Our target is a NUDIX domain-containing protein from the Colletotrichum acutatum species complex: MASSHKERTMESRTGRSKQRYNSKGERLVAGVVPLTKDKRYVLLIQSTRRKGWVLPKGGWETDEECTEAAAREAWEEAGITIEIDYDLGDIVETRAPKHSSKDSAKALYRFYEATVTAQEEAWPESHKRERQWMTYAQAKDALAARPELLEALTRCTMKKS

Our starting binder is a nanobody: QVQLVETGGGLVQPGGSLRLSCAASGFSFKFYGMGWARQVPGKGLEWVSRIRQNGNTQYQDSVKGRFTISRDNAKSTVYLQMNSLKPEDTAVYYCAKIIFTGRGERALWGQGTQVTVSS

This is the structural model for those sequences.
């Protein structure tokens, strides 16, 4: 049986979603370190704003829990369904802000380690993002210019050699 | 493998009480909202109550004040205390894990437990 229709939508999100900020003015961002079940590979996606690879992540909005934001971004950006396994904690953005009137504030990232339970071939950002499974060594190289994302990678429990 | 196992259903007289339990396994329970839905004979599936990761609750209007949802993260269990039961509460009650997918908020369901309120 190829059908996956055990799920039913009974309730939609309640309404308007707005970006959350903390009392320091930092933009709150939820993200995922999405792993294979055997923890040998992590899924990275191409950045739409800069060249290179990133972890799935995006703004944590009103009307959702942080874990829900992480799952939503994993779907929207990477086309995956996830099971969250661990809270990897907060990481403060350490790079200097680039020129941008809306993005000059530092971000505060919360990352979750998760197991990927499904991948779809069509997803919201499939037309503008590639995705690639990588070993730890490959992902470490790919994220070298992104210290907050590299930190999330180093905190996860994937196999590192 | 996600498993949701409901217990505590049965036959009860109007005005009586039952406590439903849902033992969850195969996922990190504390990261997910949980809930109860019911299938009333001749009707579709309807939400009864939900509980978020932070403990915040929601109830269908017809059960407010009579039903109480709670969760125990250490035991990976969600409960529904049902008091002042009425014949119209007769249904199969399903435990639900609330997830987000490409089609928005969805639920993974257990097998259900029958609740019958009758004289």
């Amino acid at each position: 049986m190829a059908s996956s229709h055990k799920e039913r939508t009974m309730e939609s999100r309640t309404g308007r979603s707005k970006q959350r900020y903390n009392s320091k003015g930092e933009r709150l961002v939820a993200g995922v370190v999405p792993l294979t079940k055997d923890k040998r590979y992590v899924l990275l996606i191409q950045s739409t704003r800069r060249k290179g690879w990133v972890l799935p992540k995006g703004g944590w909005e009103t009307d959702e829990e942080c874990t829900e934001a992480a799952a939503r971004e994993a779907w929207e950006e990477a086309g995956i369904t996830i099971e969250i396994d661990y809270d990897l904690g907060d990481i403060v953005e350490t790079r200097a802000p680039k020129h941008s009137s809306k993005d000059s504030a530092k971000a505060l990232y919360r990352f979750y380690e998760a197991t990927v339970t499904a991948q779809e071939e069509a997803w919201p950002e499939s037309h503008k993002r590639e995705r690639q499974w990588m070993t730890y060594a490959q992902a470490k190289d790919a994220l070298a210019a992104r210290p907050e994302l590299l930190e999330a990678l180093t905190r996860c429990t994937m196999k590192k050699s | 493998q996600v498993q949701l196992v409901e217990t505590g259903g049965g036959l009860v007289q109007p005005g009586g009480s039952l406590r439903l339990s849902c033992a969850a396994s195969g996922f990190s329970f504390k990261f997910y909202g949980m809930g109860w839905a019911r299938q009333v004979p001749g009707k579709g599936l309807e939400w009864v109550s939900r509980i978020r990761q932070n403990g915040n609750t929601q109830y269908q209007d017809s059960v407010k004040g009579r039903f109480t949802i709670s969760r125990d993260n250490a035991k990976s269990t969600v409960y529904l205390q049902m008091n002042s039961l009425k014949p119209e509460d007769t249904a199969v009650y399903y435990c639900a894990k609330i997830i987000f997918t490409g089609r928005g908020e969805r639920a993974l369901w257990g097998q259900g437990t029958q609740v019958t309120v009758s004289s």

The site is rich in acidic residues. It includes a target helix carrying T67, E68 and A71, the nearby loop residue E65, and a strand through E83, I84 and Y86. From the binder, CDR1 lies against that strand, CDR2 faces the start of the helix, and CDR3 reaches both.

Numbering runs sequentially along each chain, with no antibody scheme, and residues are the binder's unless I assign them to the target. Every structure and every effect on binding here is computed, and none has been checked by experiment.

We begin with K97R in CDR3, which underperforms the starting design in silico. The lysine forms a salt bridge with target E83. Arginine keeps the charge, but this candidate has no reliably modeled pose, so we cannot say what becomes of that bridge.

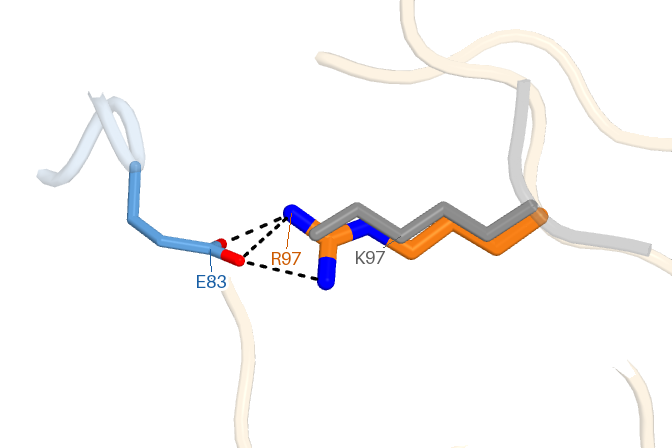
K97R beside target E83, with the old side chain gray, the new one orange and target residues blue. The close-ups each come from a single predicted structure, whose polar contacts are dashed; the text goes by what most predictions agree on, which may be fewer bonds.

E105H, also in CDR3, comes out about level. Glutamate sits near the like charge of target E11, whereas histidine rests against target M10 and hydrogen-bonds to target E68. However, R52 loses its salt bridge to that same E68, which may cancel the benefit. The starting sequence remains our working design, the one each candidate is built on and compared with.

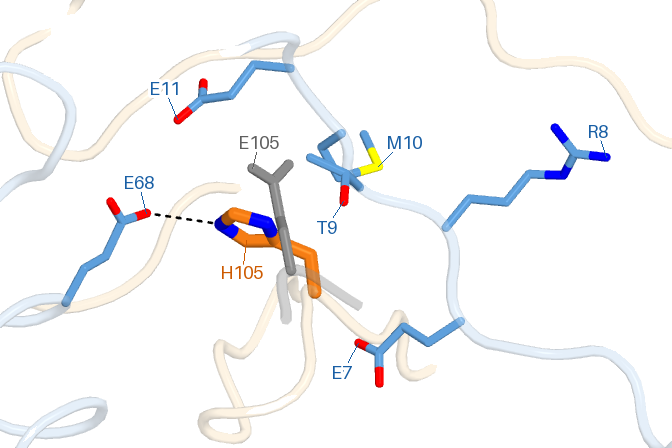
E105H with target E7, R8, T9, M10, E11 and E68.

The pair F31Y/Q53R underperforms in silico. In CDR1, F31 nestles among target T67, I84, Y86, D87 and Y112, while Q53 in CDR2 touches target E65 and hydrogen-bonds to target T67. No dependable pose emerges for the candidate, and we cannot divide the blame between its changes.

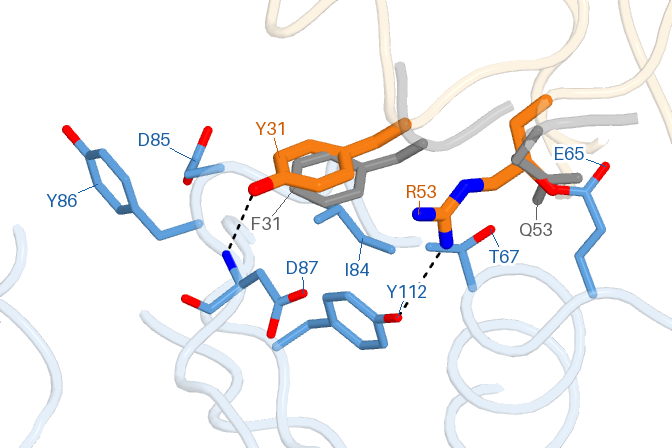
F31Y/Q53R with target E65, T67, I84, D85, Y86, D87 and Y112.

With N54S in CDR2, the candidate outperforms the working design in silico. Asparagine only grazes target E65, but serine hydrogen-bonds to it through both backbone and side chain. A short hydroxyl plausibly fits better beside that carboxylate. Elsewhere, R103 gains a salt bridge to target E120. We carry S54 forward.

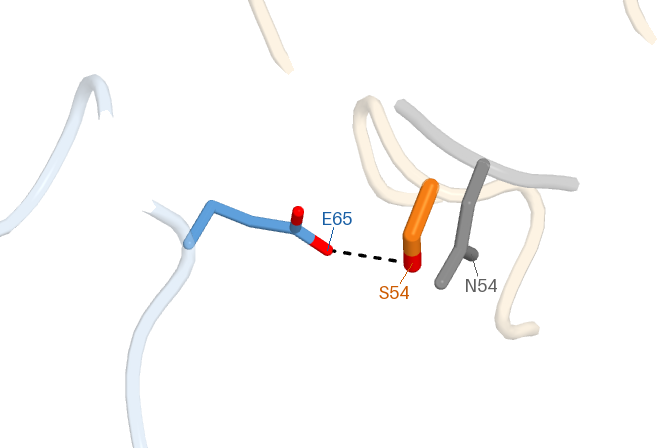
N54S beside target E65.

K97N underperforms in the modeling. The shorter, neutral asparagine gives up the salt bridge to target E83 and finds no lasting partner, and Y32 also loses its packing against that glutamate. Taken with the arginine result, this suggests that lysine's shape matters along with its charge.

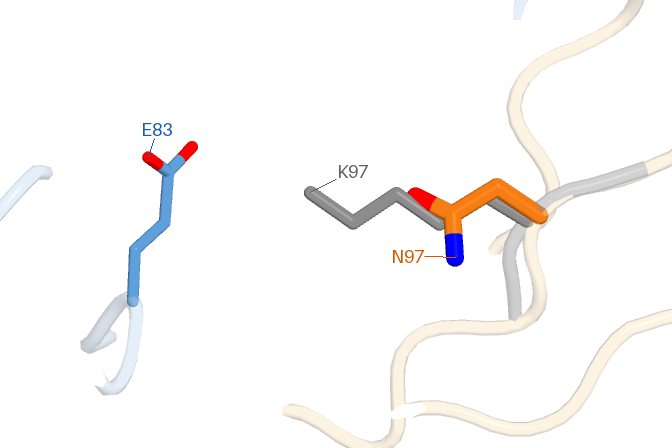
K97N beside target E83.

Now take Q53R/R106Y, which underperforms in silico. R53 lies against target E65 and T67 and makes a backbone hydrogen bond to the former, but glutamine's hydrogen bond to the latter is gone. In CDR3, Y106 reaches target H5, where arginine had no consistent contact. The lost bond may be the cost, though neither change is tested alone.

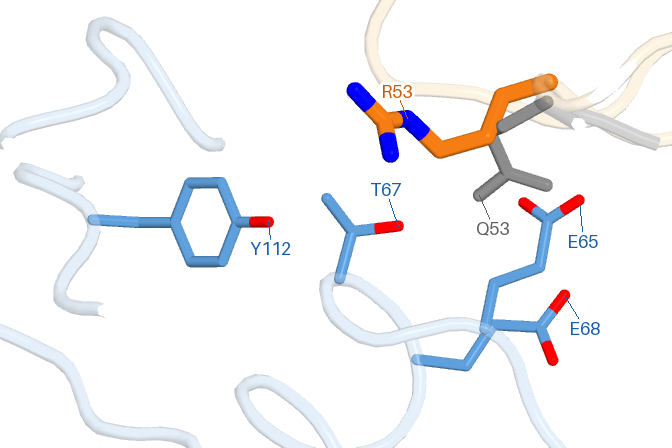
Q53R with target E65, T67, E68 and Y112.

R52K in CDR2 roughly ties with the working design. Arginine forms salt bridges with target E65 and E68, while lysine here merely leans on the former. The bridge from R103 to target E120 goes too. Framework residues L45 and W47 pick up target A2 and S4, perhaps in compensation. The change is not adopted here.

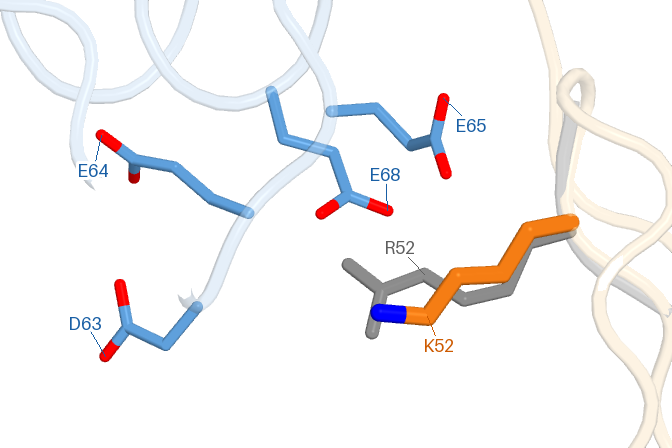
R52K with target D63, E64, E65 and E68.

S54Y gives a candidate that underperforms in silico. Tyrosine still touches target E65, but makes neither of serine's hydrogen bonds. Across asparagine, serine and tyrosine, the position seems to reward close hydrogen bonding over bulk, and S54 stays.

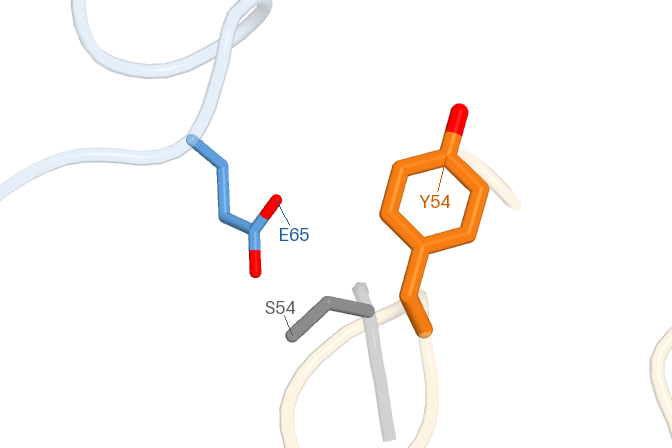
S54Y beside target E65.

In CDR1, S28T makes little predicted difference. Serine hydrogen-bonds to the backbone of target D85, whereas threonine only brushes target I84 and D85, and R103 loses its bridge to target E120. Neither bond appears essential, but we keep serine.

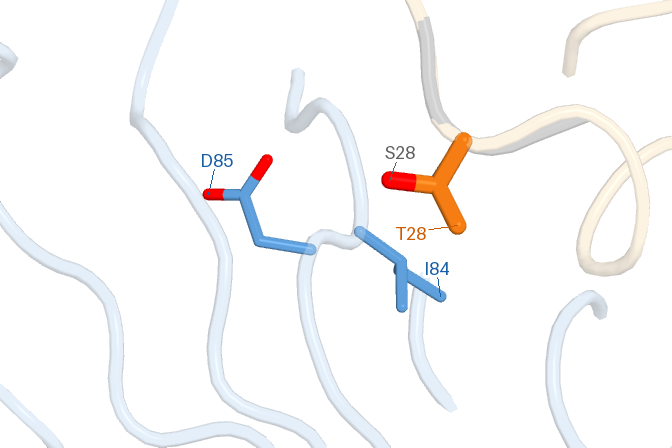
S28T near target I84 and D85, with the old binder laid onto the new pose.

G102A/R106Y, both in CDR3, underperforms in silico. Glycine skims target R8, W75 and T81, and alanine settles against the tryptophan. Y106 again meets target H5, while the R103 bridge to target E120 disappears. Both candidates containing Y106 fall behind, but each carries another change, so the cause stays open.

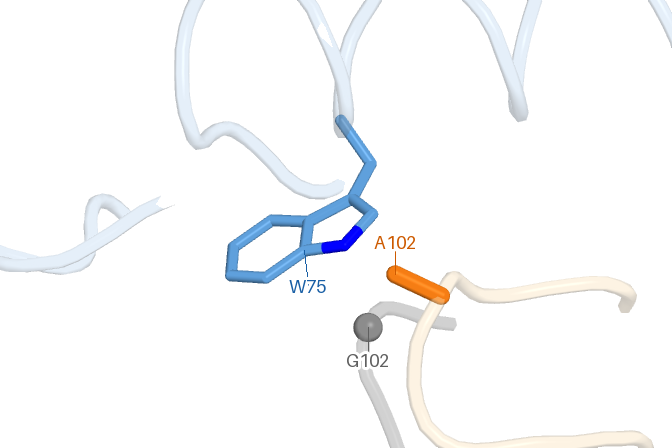
G102A near target W75, with the old binder laid onto the new pose.

A107D performs about as well as the working design. The pose moves, but neither alanine nor aspartate at this CDR3 position holds a contact with the target, which may be why the added charge is tolerated. We retain alanine.

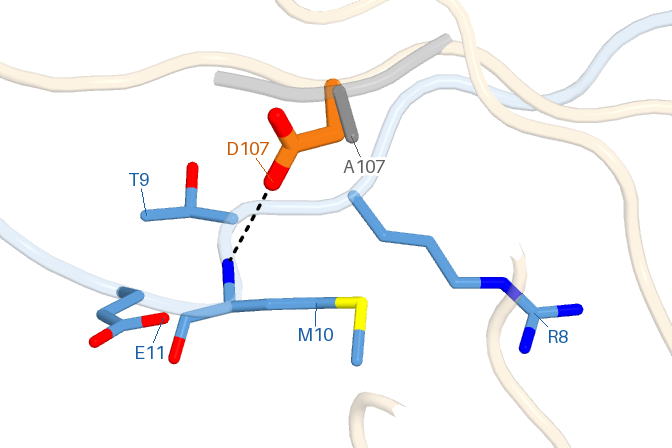
A107D with target R8, T9, M10 and E11, the old binder overlaid on the new pose.

For T101Y in CDR3, the computed result is a draw. Threonine touches target T81, and the larger tyrosine extends to target R8 as well. The binder shifts and R103 loses its bridge to target E120, possibly offsetting the added contact. T101 stays.

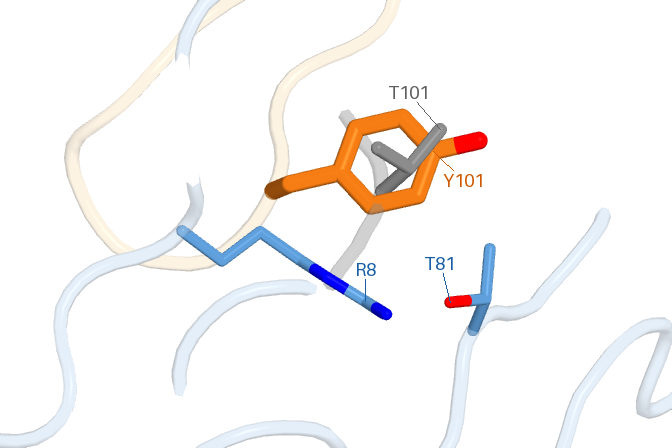
T101Y with target R8 and T81.

The CDR3 pair F100I/R103Y outperforms the working design in silico by a wide margin. Phenylalanine lies against target E68, while isoleucine, in a shifted pose, contacts both E68 and A71 on the target helix. Y103 gives up arginine's salt bridge to target E120 and shows no stable contact in this comparison, and T101 leaves target T81. A compact, branched side chain may seat better on the helix, but we cannot credit either change alone. Both go forward.

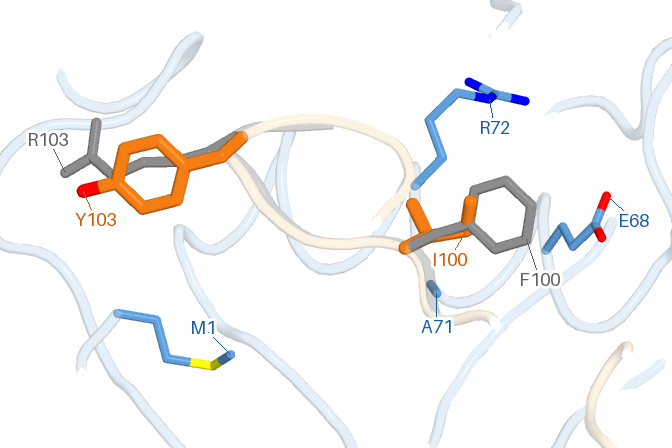
F100I/R103Y with target M1, E68, A71 and R72, the old binder overlaid on the new pose.

Y32H in CDR1 underperforms heavily in silico. Like tyrosine, histidine sits against target E83 and hydrogen-bonds to the backbone of target I84, so its own contacts do not explain the drop. The pose shifts, however, and although S28 gains packing against target D85, F31 loses its backbone hydrogen bond to target T67. Perhaps the shorter ring keeps its bond only by displacing the loop.

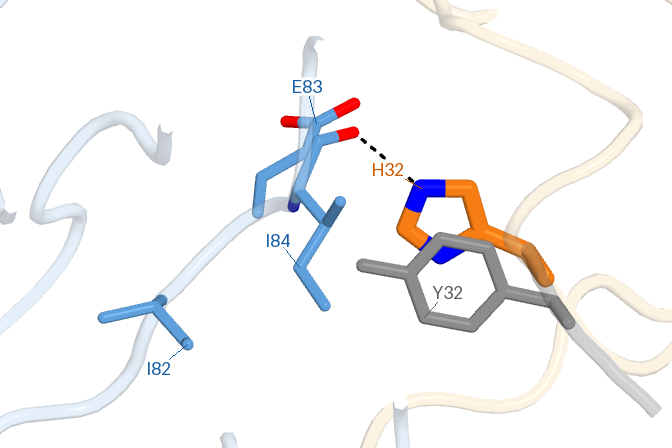
Y32H with target I82, E83 and I84.

We return to R52K, which on this background outperforms the working design in silico. The binder shifts, and lysine stays against target E65 without arginine's salt bridge there, but this time it keeps the bridge to target E68. That may distinguish it from the earlier tie, although the contacts do not show why lysine beats arginine. K52 joins the working design.

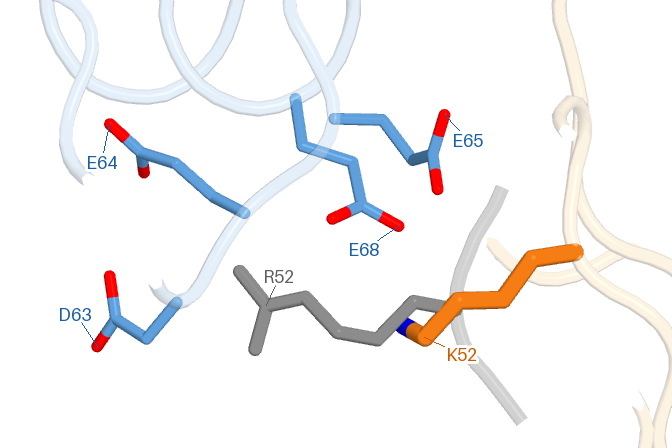
R52K with target D63, E64, E65 and E68.

With G102K, the candidate greatly underperforms in silico. In the working design, glycine makes a backbone-to-backbone hydrogen bond with target T9. Lysine instead contacts target W75 and forms a salt bridge with target E120, while Y103 loses the packing it now has against target R8. Glycine's small size and flexibility probably let CDR3 lie along the target's N-terminal loop, and the new bridge seems a poor exchange.

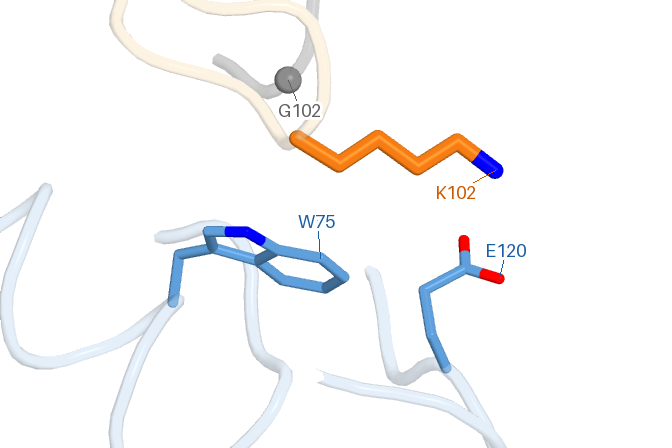
G102K with target W75 and E120.

I100L underperforms in the modeling. Isoleucine now spans target E68, A71 and R72, but leucine reaches only the alanine. The side chains are isomers, so the branch point likely governs the fit on the helix. A new hydrogen bond from W109 to the backbone of target A2 does not rescue the candidate.

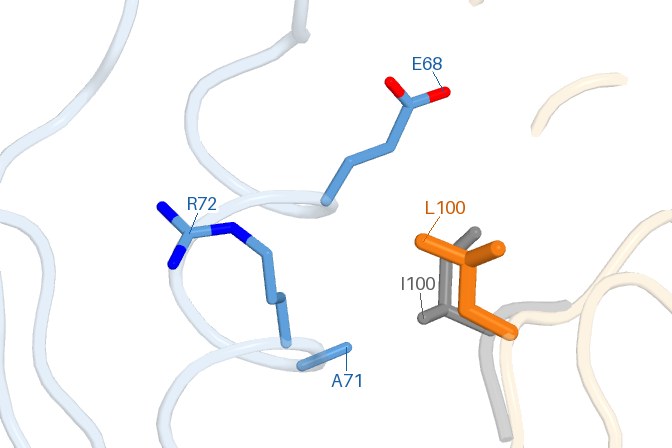
I100L with target E68, A71 and R72.

Y32W underperforms by a large margin in silico. Tryptophan covers target E83 and I84 but lacks tyrosine's hydrogen bond to the target backbone. Together with histidine, it suggests that this position needs both a hydrogen-bonding group and tyrosine's particular reach.

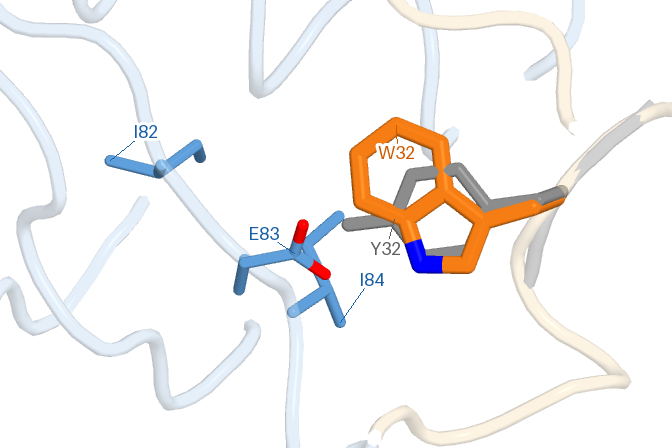
Y32W with target I82, E83 and I84.

The best design of the series carries R52K/N54S/F100I/R103Y. It far outperforms the start in silico, and its interface is predicted with confidence. Here is its sequence: QVQLVETGGGLVQPGGSLRLSCAASGFSFKFYGMGWARQVPGKGLEWVSRIKQSGNTQYQDSVKGRFTISRDNAKSTVYLQMNSLKPEDTAVYYCAKIIITGYGERALWGQGTQVTVSS

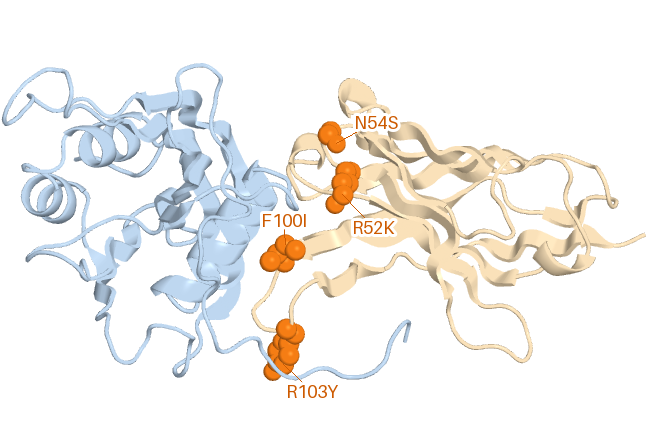
The final complex, with the target pale blue, the binder pale orange and side chains that differ from the start as orange spheres.

So what does this target want from a binder? Along the target strand, the predictions favor aromatic CDR1 residues, with F31 packed between strand and helix and Y32 bonded to the backbone of target I84, alongside a lysine at 97 paired with target E83. Around target E65, T67 and E68, they favor a polar CDR2: a positive K52, a hydrogen-bonding Q53 and a small hydroxyl at 54. In CDR3, they favor isoleucine at 100 against the helix and glycine at 102 against target T9, with Y103 resting on target E7 and R8 in the final model.

They argue against swapping the ring at 32, replacing lysine at 97, moving the branch at 100, or adding bulk at 54 or 102. And although the site is acidic, extra positive charge is no shortcut: in these models, a side chain seems to help only when its shape suits the spot.